The target is ribosome-binding factor A from Actinomycetota, a protein that helps the small ribosomal subunit mature. The sequence shown may be only one domain of it.

Target: MSEPNQRMRRVNSIVRAILAREVEMLDDARLNLVSITGVDTAPNLRTATVYLSALDMSGIDEVVDTLNSNTHRFQAVLGREVRMKYTPVLTFEADPAVISAERIERLLRDLGEEE

The binder is an antibody Fv, a heavy-chain variable domain (HC) paired with a light-chain one (LC). Residues are numbered sequentially along each chain as shown.

Starting design: VH: EVQLQQSGPELVKPGASVKMSCKASGYTFTLSYMHWVKQKPGQGLEWIGYILPGDGNTKYNEKFKGKATLTSDKSSSTAYMELSSLTSEDSAVYYCARRLTLAYWGQGTLVTVSA VL: DIVMTQSPATLSVTPGDRVSLSCRASQSVYQALHWYRQKSHESPRLLIKYANKLLSGIPSRFSGSGSGSDFTLSINSVEPEDVGVYYCQNNPNMLLTFGSGTKLEIK

The two are predicted to dock like this:
Amino acid sequence: MSEPNQRMRRVNSIVRAILAREVEMLDDARLNLVSITGVDTAPNLRTATVYLSALDMSGIDEVVDTLNSNTHRFQAVLGREVRMKYTPVLTFEADPAVISAERIERLLRDLGEEE
Amino acid sequence: EVQLQQSGPELVKPGASVKMSCKASGYTFTLSYMHWVKQKPGQGLEWIGYILPGDGNTKYNEKFKGKATLTSDKSSSTAYMELSSLTSEDSAVYYCARRLTLAYWGQGTLVTVSA
Amino acid sequence: DIVMTQSPATLSVTPGDRVSLSCRASQSVYQALHWYRQKSHESPRLLIKYANKLLSGIPSRFSGSGSGSDFTLSINSVEPEDVGVYYCQNNPNMLLTFGSGTKLEIK
Repeated sequence: MSEPNQRMRRVNSIVRAILAREVEMLDDARLNLVSITGVDTAPNLRTATVYLSALDMSGIDEVVDTLNSNTHRFQAVLGREVRMKYTPVLTFEADPAVISAERIERLLRDLGEEE
Repeated sequence: EVQLQQSGPELVKPGASVKMSCKASGYTFTLSYMHWVKQKPGQGLEWIGYILPGDGNTKYNEKFKGKATLTSDKSSSTAYMELSSLTSEDSAVYYCARRLTLAYWGQGTLVTVSA
Repeated sequence: DIVMTQSPATLSVTPGDRVSLSCRASQSVYQALHWYRQKSHESPRLLIKYANKLLSGIPSRFSGSGSGSDFTLSINSVEPEDVGVYYCQNNPNMLLTFGSGTKLEIK
């Protein structure tokens, strides 16, 4: 077991804050009520995974696709606003913990509501 | 399960217009992009454009601006594409596909432009 | 505009061969590269998204690699059912571009 060092927690927090602001600035109705639930930046600063949730998880896959189509914008902002050795390649993903819980709840609801 | 059911084949004269449909089910129609793709017989795939049915926003491949018009009807969960001023170059199979990664495809609509 | 170059245009193989299909972008698309197979008289089918994420239901003999501008789809032991045309596709800025395709044939 290991936990992120102080430096990496700070990097993840800064990246999260900048990305949250930039996601809000995208004018896409499907991004309403989307939350970044975590950022995992590799210690070498070359890659980072950004985890997402949304109020309505049924559309989360398209949100993930949309954000991954815009990585150049997010990387440009990171490069401009954060003093890091490298600007990481970003990958957005649906938060797996949220996906698991929502998937179980949805399957149970669908079974109970199939009429 | 996601299903995209496209309208049947069309035989049309040069200079005419044609409007084809793509009826969607199994997901929230308004929250996912619907794309259209052209494939001439024996040839590769060309992206035409997309529509987001929730707000009607479209984006077109520059090659197809003025040729294709994308619309949708939220109440019937149906996306439409109209092709205008048809020529023999428009003879192709046209697919609808859901999501930016084009994970779900309709069966295709064959358009034949014959003098 | 991003130009997608696929090679080879046609690949003739014997069942059991290991094959690699190349897709090169004219500029970086990061990880936004997806692979499709189209069998004769069928709609295209998504095999791999984001360079290396294999879709559910696709046999494990398929894999993808690469990032930036150079990408490879590999089949570690070709089966007769793998015949078809393989396309790569990218979508930066929500603009979709397909490669010209690689036709995979059995000798």

In the starting model, the HC sits over an acidic stretch of target helix. HC Arg99 forms salt bridges with target Asp61 and Asp65, HC Tyr33 lies between target Arg30 and Glu62, and HC Leu52 rests on Arg30. The LC covers the neighboring polar surface. LC Tyr30 lies on target His72 and Gln75, LC Tyr50 on Asn68, and the third LC loop runs along Ser69, with LC Met94 against Thr66. LC Lys53 reaches target Glu93.

Every structure and every binding outcome below is computed from models of the target and binder together; none is measured. Each variant changes the working design, which is the best one so far, and is compared with it.

Problem: HC Y33K. HC Tyr33, in the first HC loop, hydrogen-bonds to target Asp28 and Arg30, lies against Arg30 and Glu62, and makes a backbone hydrogen bond to Glu62. Should Y33K be avoided?

Solution: No, it is predicted to boost binding by a large margin, and it enters the working design. Lys33 keeps the backbone bond and adds a salt bridge with Glu62, though its charge sits close to that of Arg30. The whole pose shifts, and HC Arg98 now pairs with Asp61. Added positive charge facing acidic residues probably helps, but the shift makes it hard to credit the lysine's own contacts alone.

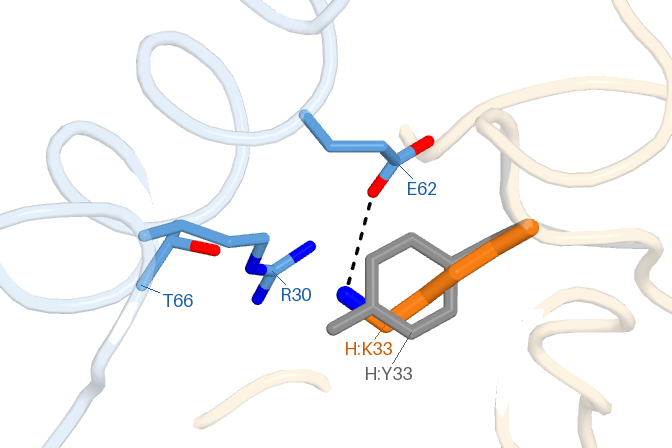
Close-up of HC Y33K, with the old binder laid onto the new pose: old side chain gray, new one orange, and target Arg30, Glu62 and Thr66 blue. The close-ups each come from a single predicted structure, whose polar contacts are dashed; the text follows the consensus of the predictions, so the two can differ.

Problem: LC N91S. LC Asn91, in the third LC loop, only grazes target Ser69. Assuming this variant were built, would it beat the working design at binding the target?

Solution: Probably not; it is predicted to fall short. Ser91 gains a backbone hydrogen bond to Ser69, but its neighbors lose ground: LC Asn93 drops its hydrogen bond to His72, and LC Met94 leaves Thr66. The shorter side chain may support this loop less well, though the contacts don't settle the matter.

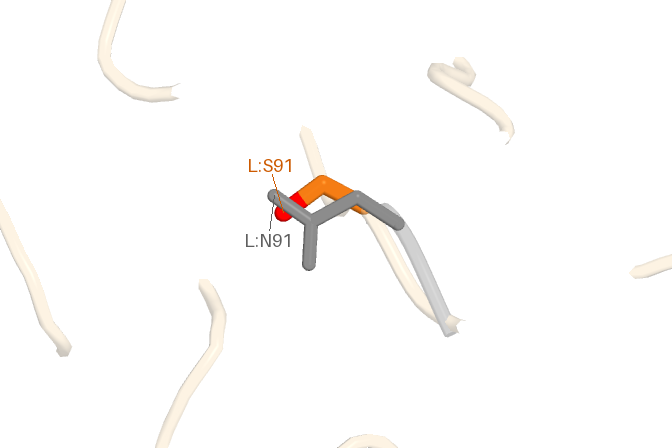
Close-up of LC N91S, where no target residue is close enough to be drawn.

Problem: HC L52Y. HC Leu52, in the second HC loop, makes only slight contact with target Arg30. The budget covers only variants that improve binding. Does L52Y qualify?

Solution: It doesn't; predicted binding is about flat. Tyr52 does lie more fully against Arg30, as an aromatic ring can beside a positive charge. On this working design, that extra contact seems to bring no clear gain.

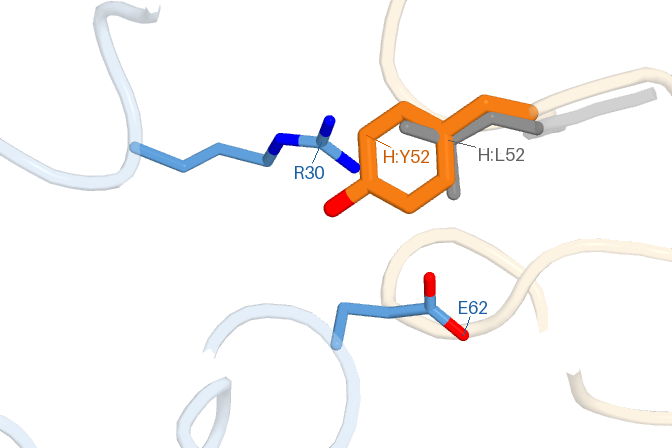
Close-up of HC L52Y, with target Arg30 and Glu62.

Problem: HC S32F + HC K33F + HC L100F + LC K49R. HC Ser32 grazes target Glu62, while HC Lys33 holds it by a salt bridge and a backbone hydrogen bond. HC Leu100, in the third HC loop, rests on Asp65 and bonds to it through its backbone. LC Lys49, in the framework, has no steady target contact. Should this combination be avoided?

Solution: Yes, binding is predicted to drop. Phe32 covers Gly59 and Glu62, Phe33 lies on Arg30 and Glu62, and Phe100 stays on Asp65. In the shifted pose, however, the salt bridges from HC positions 33 and 98 are gone. Phenylalanine cannot pair with acids by charge, which is a likely part of the loss, but the four edits can't be separated.

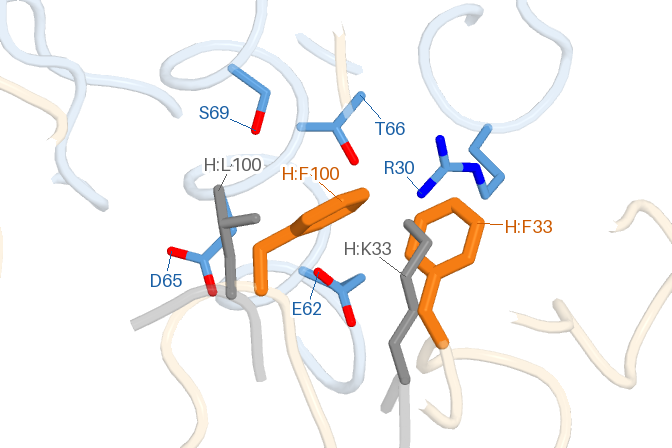
Close-up of HC K33F and HC L100F, with target Arg30, Glu62, Asp65, Thr66 and Ser69.

Problem: LC Y30L. LC Tyr30, in the first LC loop, lies across target Thr71, His72 and Gln75. If this variant were built, would it beat the working design?

Solution: Probably not; it is predicted to bind worse. Leu30 touches the same three residues and Val89 as well, so lost coverage is not the explanation. Leucine has neither an aromatic ring nor a hydroxyl, and that may suit this partly polar surface less. LC Asn93 also loses its hydrogen bond to His72.

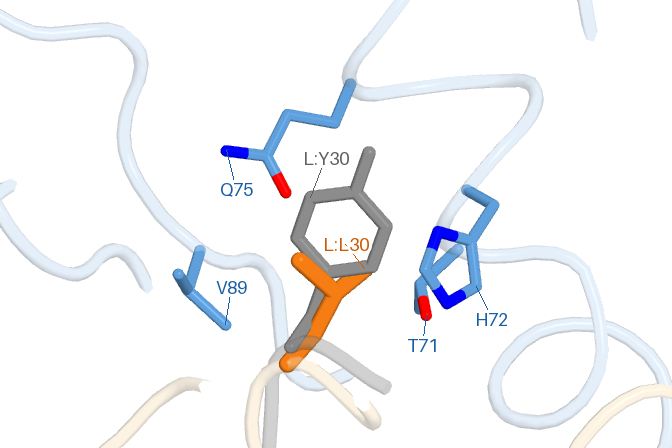
Close-up of LC Y30L, with target Thr71, His72, Gln75 and Val89.

Problem: LC P92S. LC Pro92, in the third LC loop, just reaches target Ser69. With money only for variants that improve binding, does P92S qualify?

Solution: It doesn't; predicted binding is about level. Ser92 also just reaches Ser69. LC Lys53 picks up contact with Thr91 while LC Asn93 loses its hydrogen bond to His72. A small residue replaces another that was doing little, which fits the flat result.

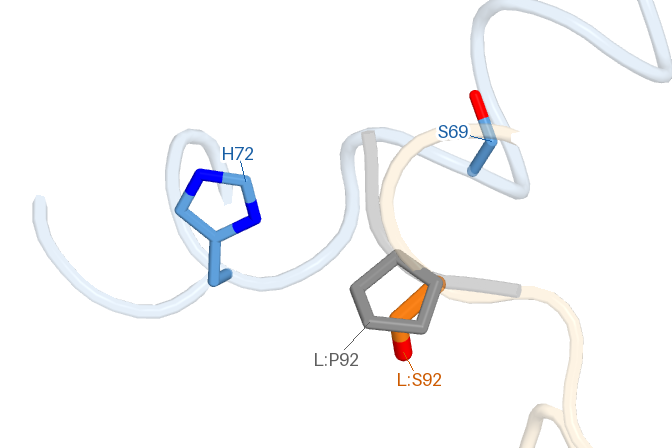
Close-up of LC P92S, with target Ser69 and His72.

Problem: HC L52Y + LC Y50L + LC P92Y + LC M94E. HC Leu52 grazes target Arg30. LC Tyr50, in the second LC loop, lies on Asn68 and hydrogen-bonds to it. LC Pro92 grazes Ser69, and LC Met94 rests on Asp65, Thr66 and Ser69. Should this combination be avoided?

Solution: No, it is predicted to improve binding, and all four edits join the working design. The pose shifts. Tyr52 lies on Arg30 and Glu62, Leu50 stays on Asn68, Tyr92 reaches His72, and Glu94 forms a salt bridge with Arg30 and a hydrogen bond to Asn70. An acid facing Arg30 makes plain chemical sense, but the group shares the credit. Only L52Y has been tried alone, on the earlier working design, where it was neutral.

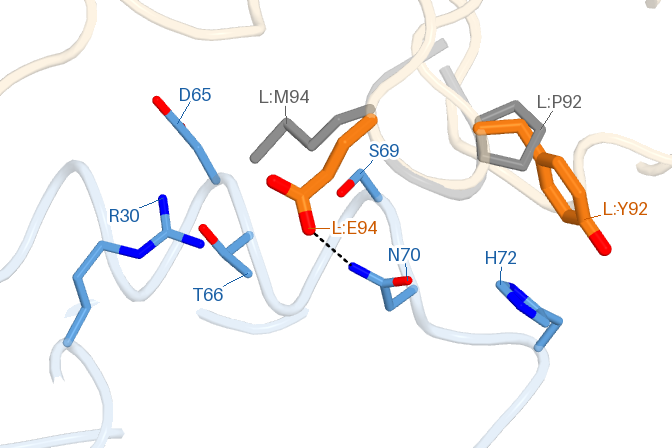
Close-up of LC M94E and LC P92Y, with target Arg30, Asp65, Thr66, Ser69, Asn70 and His72.

Problem: HC S32A + LC Y30W + LC L50V + LC N91Y. HC Ser32 grazes target Glu62, LC Tyr30 covers His72 and Gln75, LC Leu50 rests on Asn68, and LC Asn91 grazes Ser69. Would this variant, once built, beat the working design?

Solution: Most likely not; it is predicted to fall far short. Ala32 still grazes Glu62, and Trp30 covers the same pair as before. Val50 leaves Asn68 for slight contact with Leu90 and Thr91, while Tyr91 spreads over Asn68 and Ser69. LC Glu94 trades its hydrogen bond to Asn70 for one to Thr66. The changes in side-chain size may disturb the LC loops, but no single edit can be blamed.

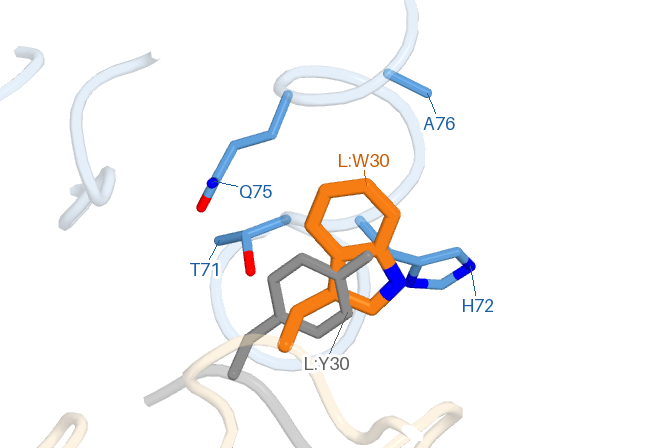
Close-up of LC Y30W, with target Thr71, His72, Gln75 and Ala76.

Problem: HC R99Y + LC Y30T + LC N91T + LC E94M. HC Arg99, in the third HC loop, lies on target Asp61 and forms salt bridges with Asp61 and Asp65. LC Tyr30 covers His72 and Gln75, LC Asn91 grazes Ser69, and LC Glu94 pairs with Arg30 and Asn70. Only improvements can be funded. Does this one qualify?

Solution: It doesn't; binding is predicted to go down sharply. The model finds no placement it can trust, so there are no new contacts to read. The combination removes charged partners for both the target's acids and its Arg30, a plausible cause that these joint edits cannot prove.

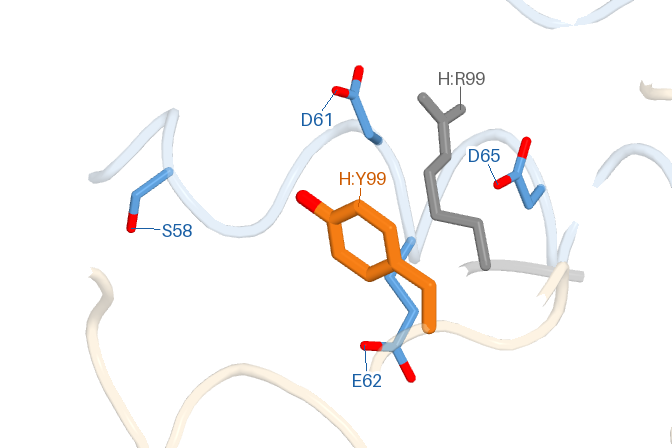
Close-up of HC R99Y, with target Ser58, Asp61, Glu62 and Asp65.

Problem: HC K33Y. HC Lys33 holds target Glu62 by a salt bridge and a backbone hydrogen bond, with its charge close to that of Arg30. Should K33Y be avoided?

Solution: Not necessarily; it is predicted to be neutral. Tyr33 lies on Arg30 and Glu62, hydrogen-bonds to Arg30 and keeps the backbone bond to Glu62. HC Ser32 gains a hydrogen bond to Glu62 as well. Losing the salt bridge while easing the clash of charges may roughly cancel out, so lysine's advantage appears to depend on the rest of the design.

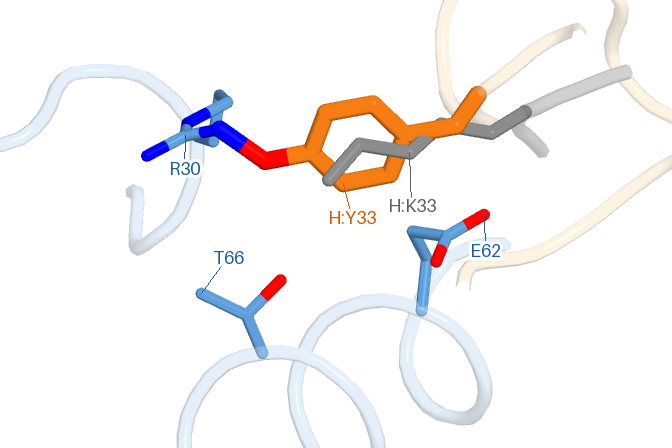
Close-up of HC K33Y, with target Arg30, Glu62 and Thr66.

Problem: HC R99G. HC Arg99 lies on target Asp61 and forms salt bridges with Asp61 and Asp65. Suppose the variant is built: does it beat the working design?

Solution: Probably not; it is predicted to be far worse. The modelled complex no longer settles into a reliable arrangement. Glycine has no side chain to answer the two acids, and because this is a single edit, the loss points directly to Arg99.

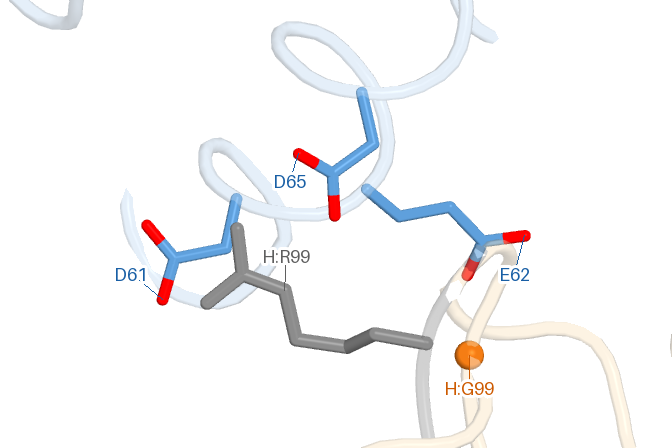
Close-up of HC R99G, with target Asp61, Glu62 and Asp65.

Problem: LC N91L. LC Asn91 makes light contact with target Ser69. If only binding gains are worth paying for, does N91L qualify?

Solution: It doesn't; binding is predicted to go down. Leu91 rests more fully on Ser69, and LC Glu94 swaps its hydrogen bond to Asn70 for one to Thr66. More contact does not help here, perhaps because a greasy side chain is a poor match for a polar serine.

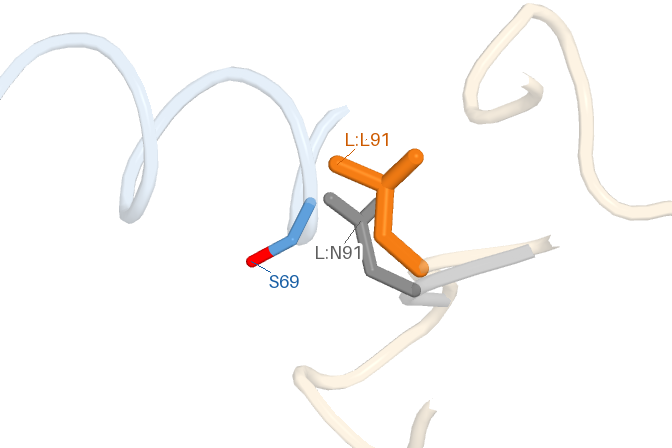
Close-up of LC N91L, with target Ser69.

Problem: HC R98E. HC Arg98, in the third HC loop, barely reaches target Asp61. Should R98E be avoided?

Solution: Not necessarily; the prediction is about even. Glu98 has no steady target contact, so the reversed charge does not press on Asp61. HC Lys33 loses its salt bridge with Glu62, while HC Ser32 hydrogen-bonds to Glu62 and HC Thr101 to Asp65. These exchanges may balance.

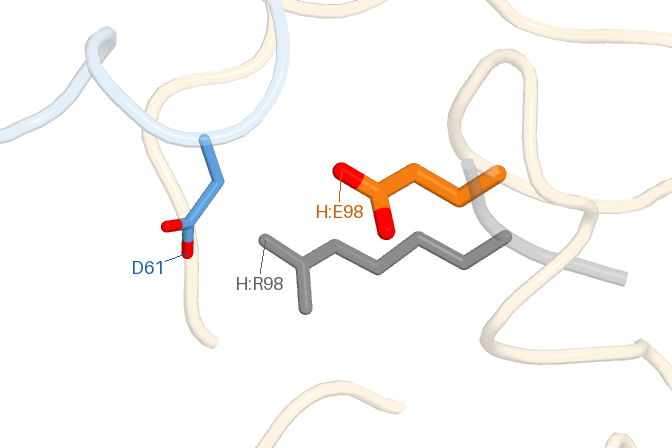
Close-up of HC R98E, with target Asp61.

Problem: HC L100N. HC Leu100 rests on target Asp65. Would this variant be expected to beat the working design?

Solution: Probably not; the two are predicted to be about even. Asn100 stays on Asp65 and adds a hydrogen bond to Ser69, as a polar side chain can. Against that, LC Glu94 loses its hydrogen bond to Asn70 and comes near the like-charged Glu62, which may offset the gain.

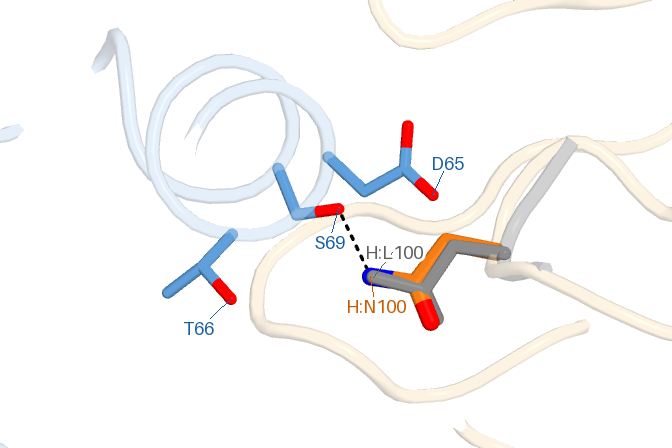
Close-up of HC L100N, with target Asp65, Thr66 and Ser69.

Problem: LC N93E. LC Asn93, in the third LC loop, pairs backbone to backbone with target Ser69 and lies on His72. Does N93E qualify for a budget reserved for better binders?

Solution: It doesn't; predicted binding is roughly unchanged. Glu93 keeps both contacts and adds a hydrogen bond to His72, while LC Glu94 loses its bond to Asn70. One polar contact seems to be exchanged for another.

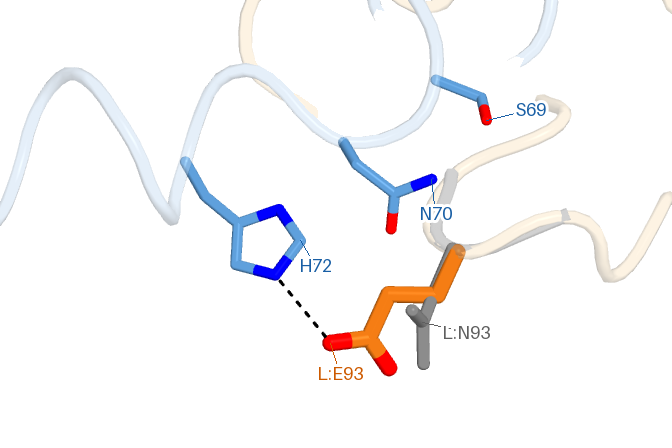
Close-up of LC N93E, with target Ser69, Asn70 and His72.

Problem: HC Y52E + HC L100F + LC Y92L + LC N93G. HC Tyr52 lies on target Arg30 and Glu62, HC Leu100 on Asp65, and LC Tyr92 on His72. LC Asn93 touches His72 and pairs with the backbone of Ser69. Should this combination be avoided?

Solution: Yes, binding is predicted to drop steeply. No dependable pose emerges, so the new contacts are unknown. The edits strip side-chain bulk from the LC loop and put an acid near Glu62. Either could hurt, but the trial cannot say which does.

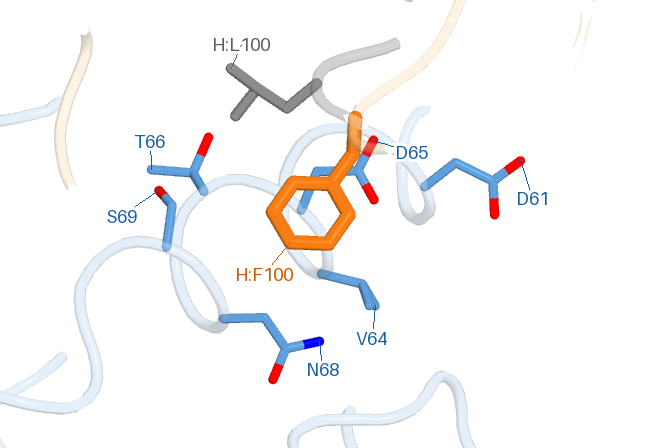
Close-up of HC L100F, with the variant laid onto the earlier design's pose and target Asp61, Val64, Asp65, Thr66, Asn68 and Ser69.

Problem: HC S32Y + HC R99A + LC L50D + LC K53Y. HC Ser32 grazes target Glu62, HC Arg99 forms salt bridges with Asp61 and Asp65, LC Leu50 rests on Asn68, and LC Lys53 lies on Thr91. Could this variant be expected to beat the working design?

Solution: Very unlikely; it is predicted to be far worse. Again the model gives no trustworthy placement. Alanine cannot replace the charge of Arg99, and R99G alone was just as damaging in kind, so that edit is a strong suspect. The other three remain untested on their own.

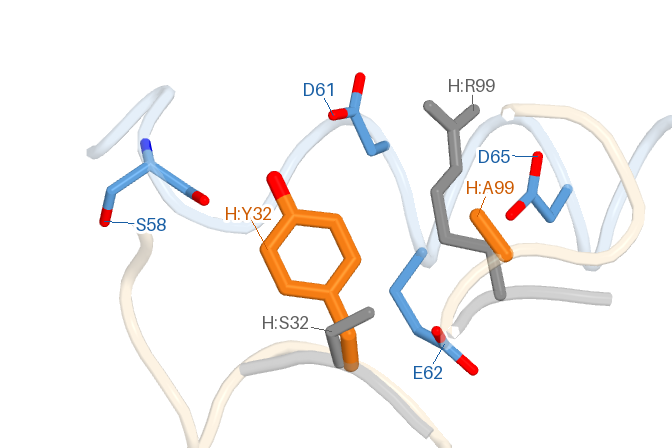
Close-up of HC R99A and HC S32Y, with the variant laid onto the earlier design's pose and target Ser58, Asp61, Glu62 and Asp65.

Problem: HC K33S. HC Lys33 forms a salt bridge and a backbone hydrogen bond with target Glu62, but its charge sits near that of Arg30. The budget is for improvements only. Does K33S qualify?

Solution: It qualifies; binding is predicted to go up, and the edit is carried forward. Ser33 keeps the backbone bond and adds a side-chain hydrogen bond to Glu62. HC Thr28 now bonds to Ser58, and HC Tyr50 to Arg30. A small polar residue probably satisfies Glu62 without setting a like charge beside Arg30. Tyrosine also removed that charge without a gain, so small size may matter too.

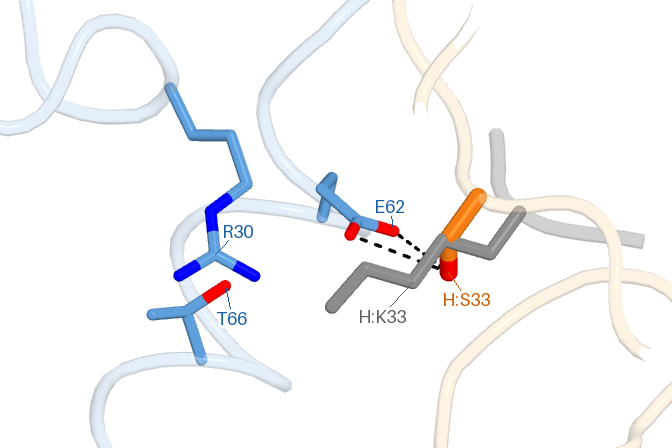
Close-up of HC K33S, with target Arg30, Glu62 and Thr66.

The last working design is the overall best, and it is predicted to bind far better than the starting design. It differs from the start by HC Y33S + HC L52Y + LC Y50L + LC P92Y + LC M94E.

Final design: VH: EVQLQQSGPELVKPGASVKMSCKASGYTFTLSSMHWVKQKPGQGLEWIGYIYPGDGNTKYNEKFKGKATLTSDKSSSTAYMELSSLTSEDSAVYYCARRLTLAYWGQGTLVTVSA VL: DIVMTQSPATLSVTPGDRVSLSCRASQSVYQALHWYRQKSHESPRLLIKLANKLLSGIPSRFSGSGSGSDFTLSINSVEPEDVGVYYCQNNYNELLTFGSGTKLEIK

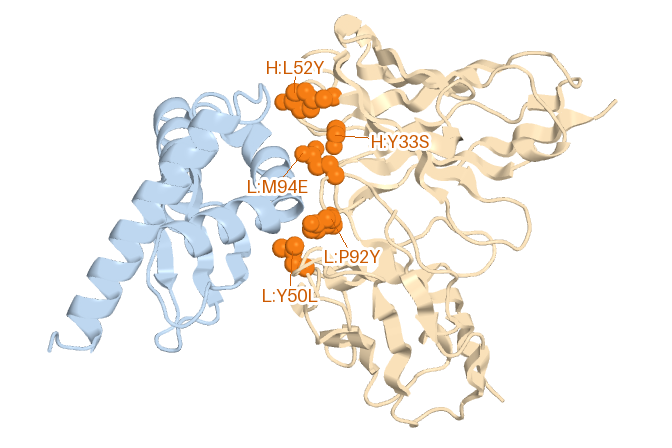
The whole final complex, with the target pale blue, the binder pale orange, and the side chains that differ from the start shown as orange spheres.

What does this target want from a binder? Above all, the predictions favor a positive charge facing target Asp61 and Asp65. HC Arg99 supplies it. Glycine there is very damaging alone, and the groups containing alanine or tyrosine fail too. HC position 33, beside Glu62 and Arg30, favors a small polar serine in the final setting. Lysine helps early but later only equals tyrosine, and phenylalanine appears only in a losing group.

Target Arg30 seems to welcome an acid from LC Glu94 and an aromatic ring from HC Tyr52, although their benefit is seen only in a group that also brought LC Leu50 and LC Tyr92. On the polar LC side, the predictions favor keeping Asn91, since serine and leucine each weaken binding, and keeping Tyr30, since leucine does the same. Some places are forgiving: HC Arg98 accepts glutamate, HC Leu100 accepts asparagine, and LC Asn93 accepts glutamate, all without clear gain.

The choices to avoid are removing HC Arg99, trading polar or aromatic LC contacts for greasy ones at positions 91 and 30, and judging an edit by added contact alone.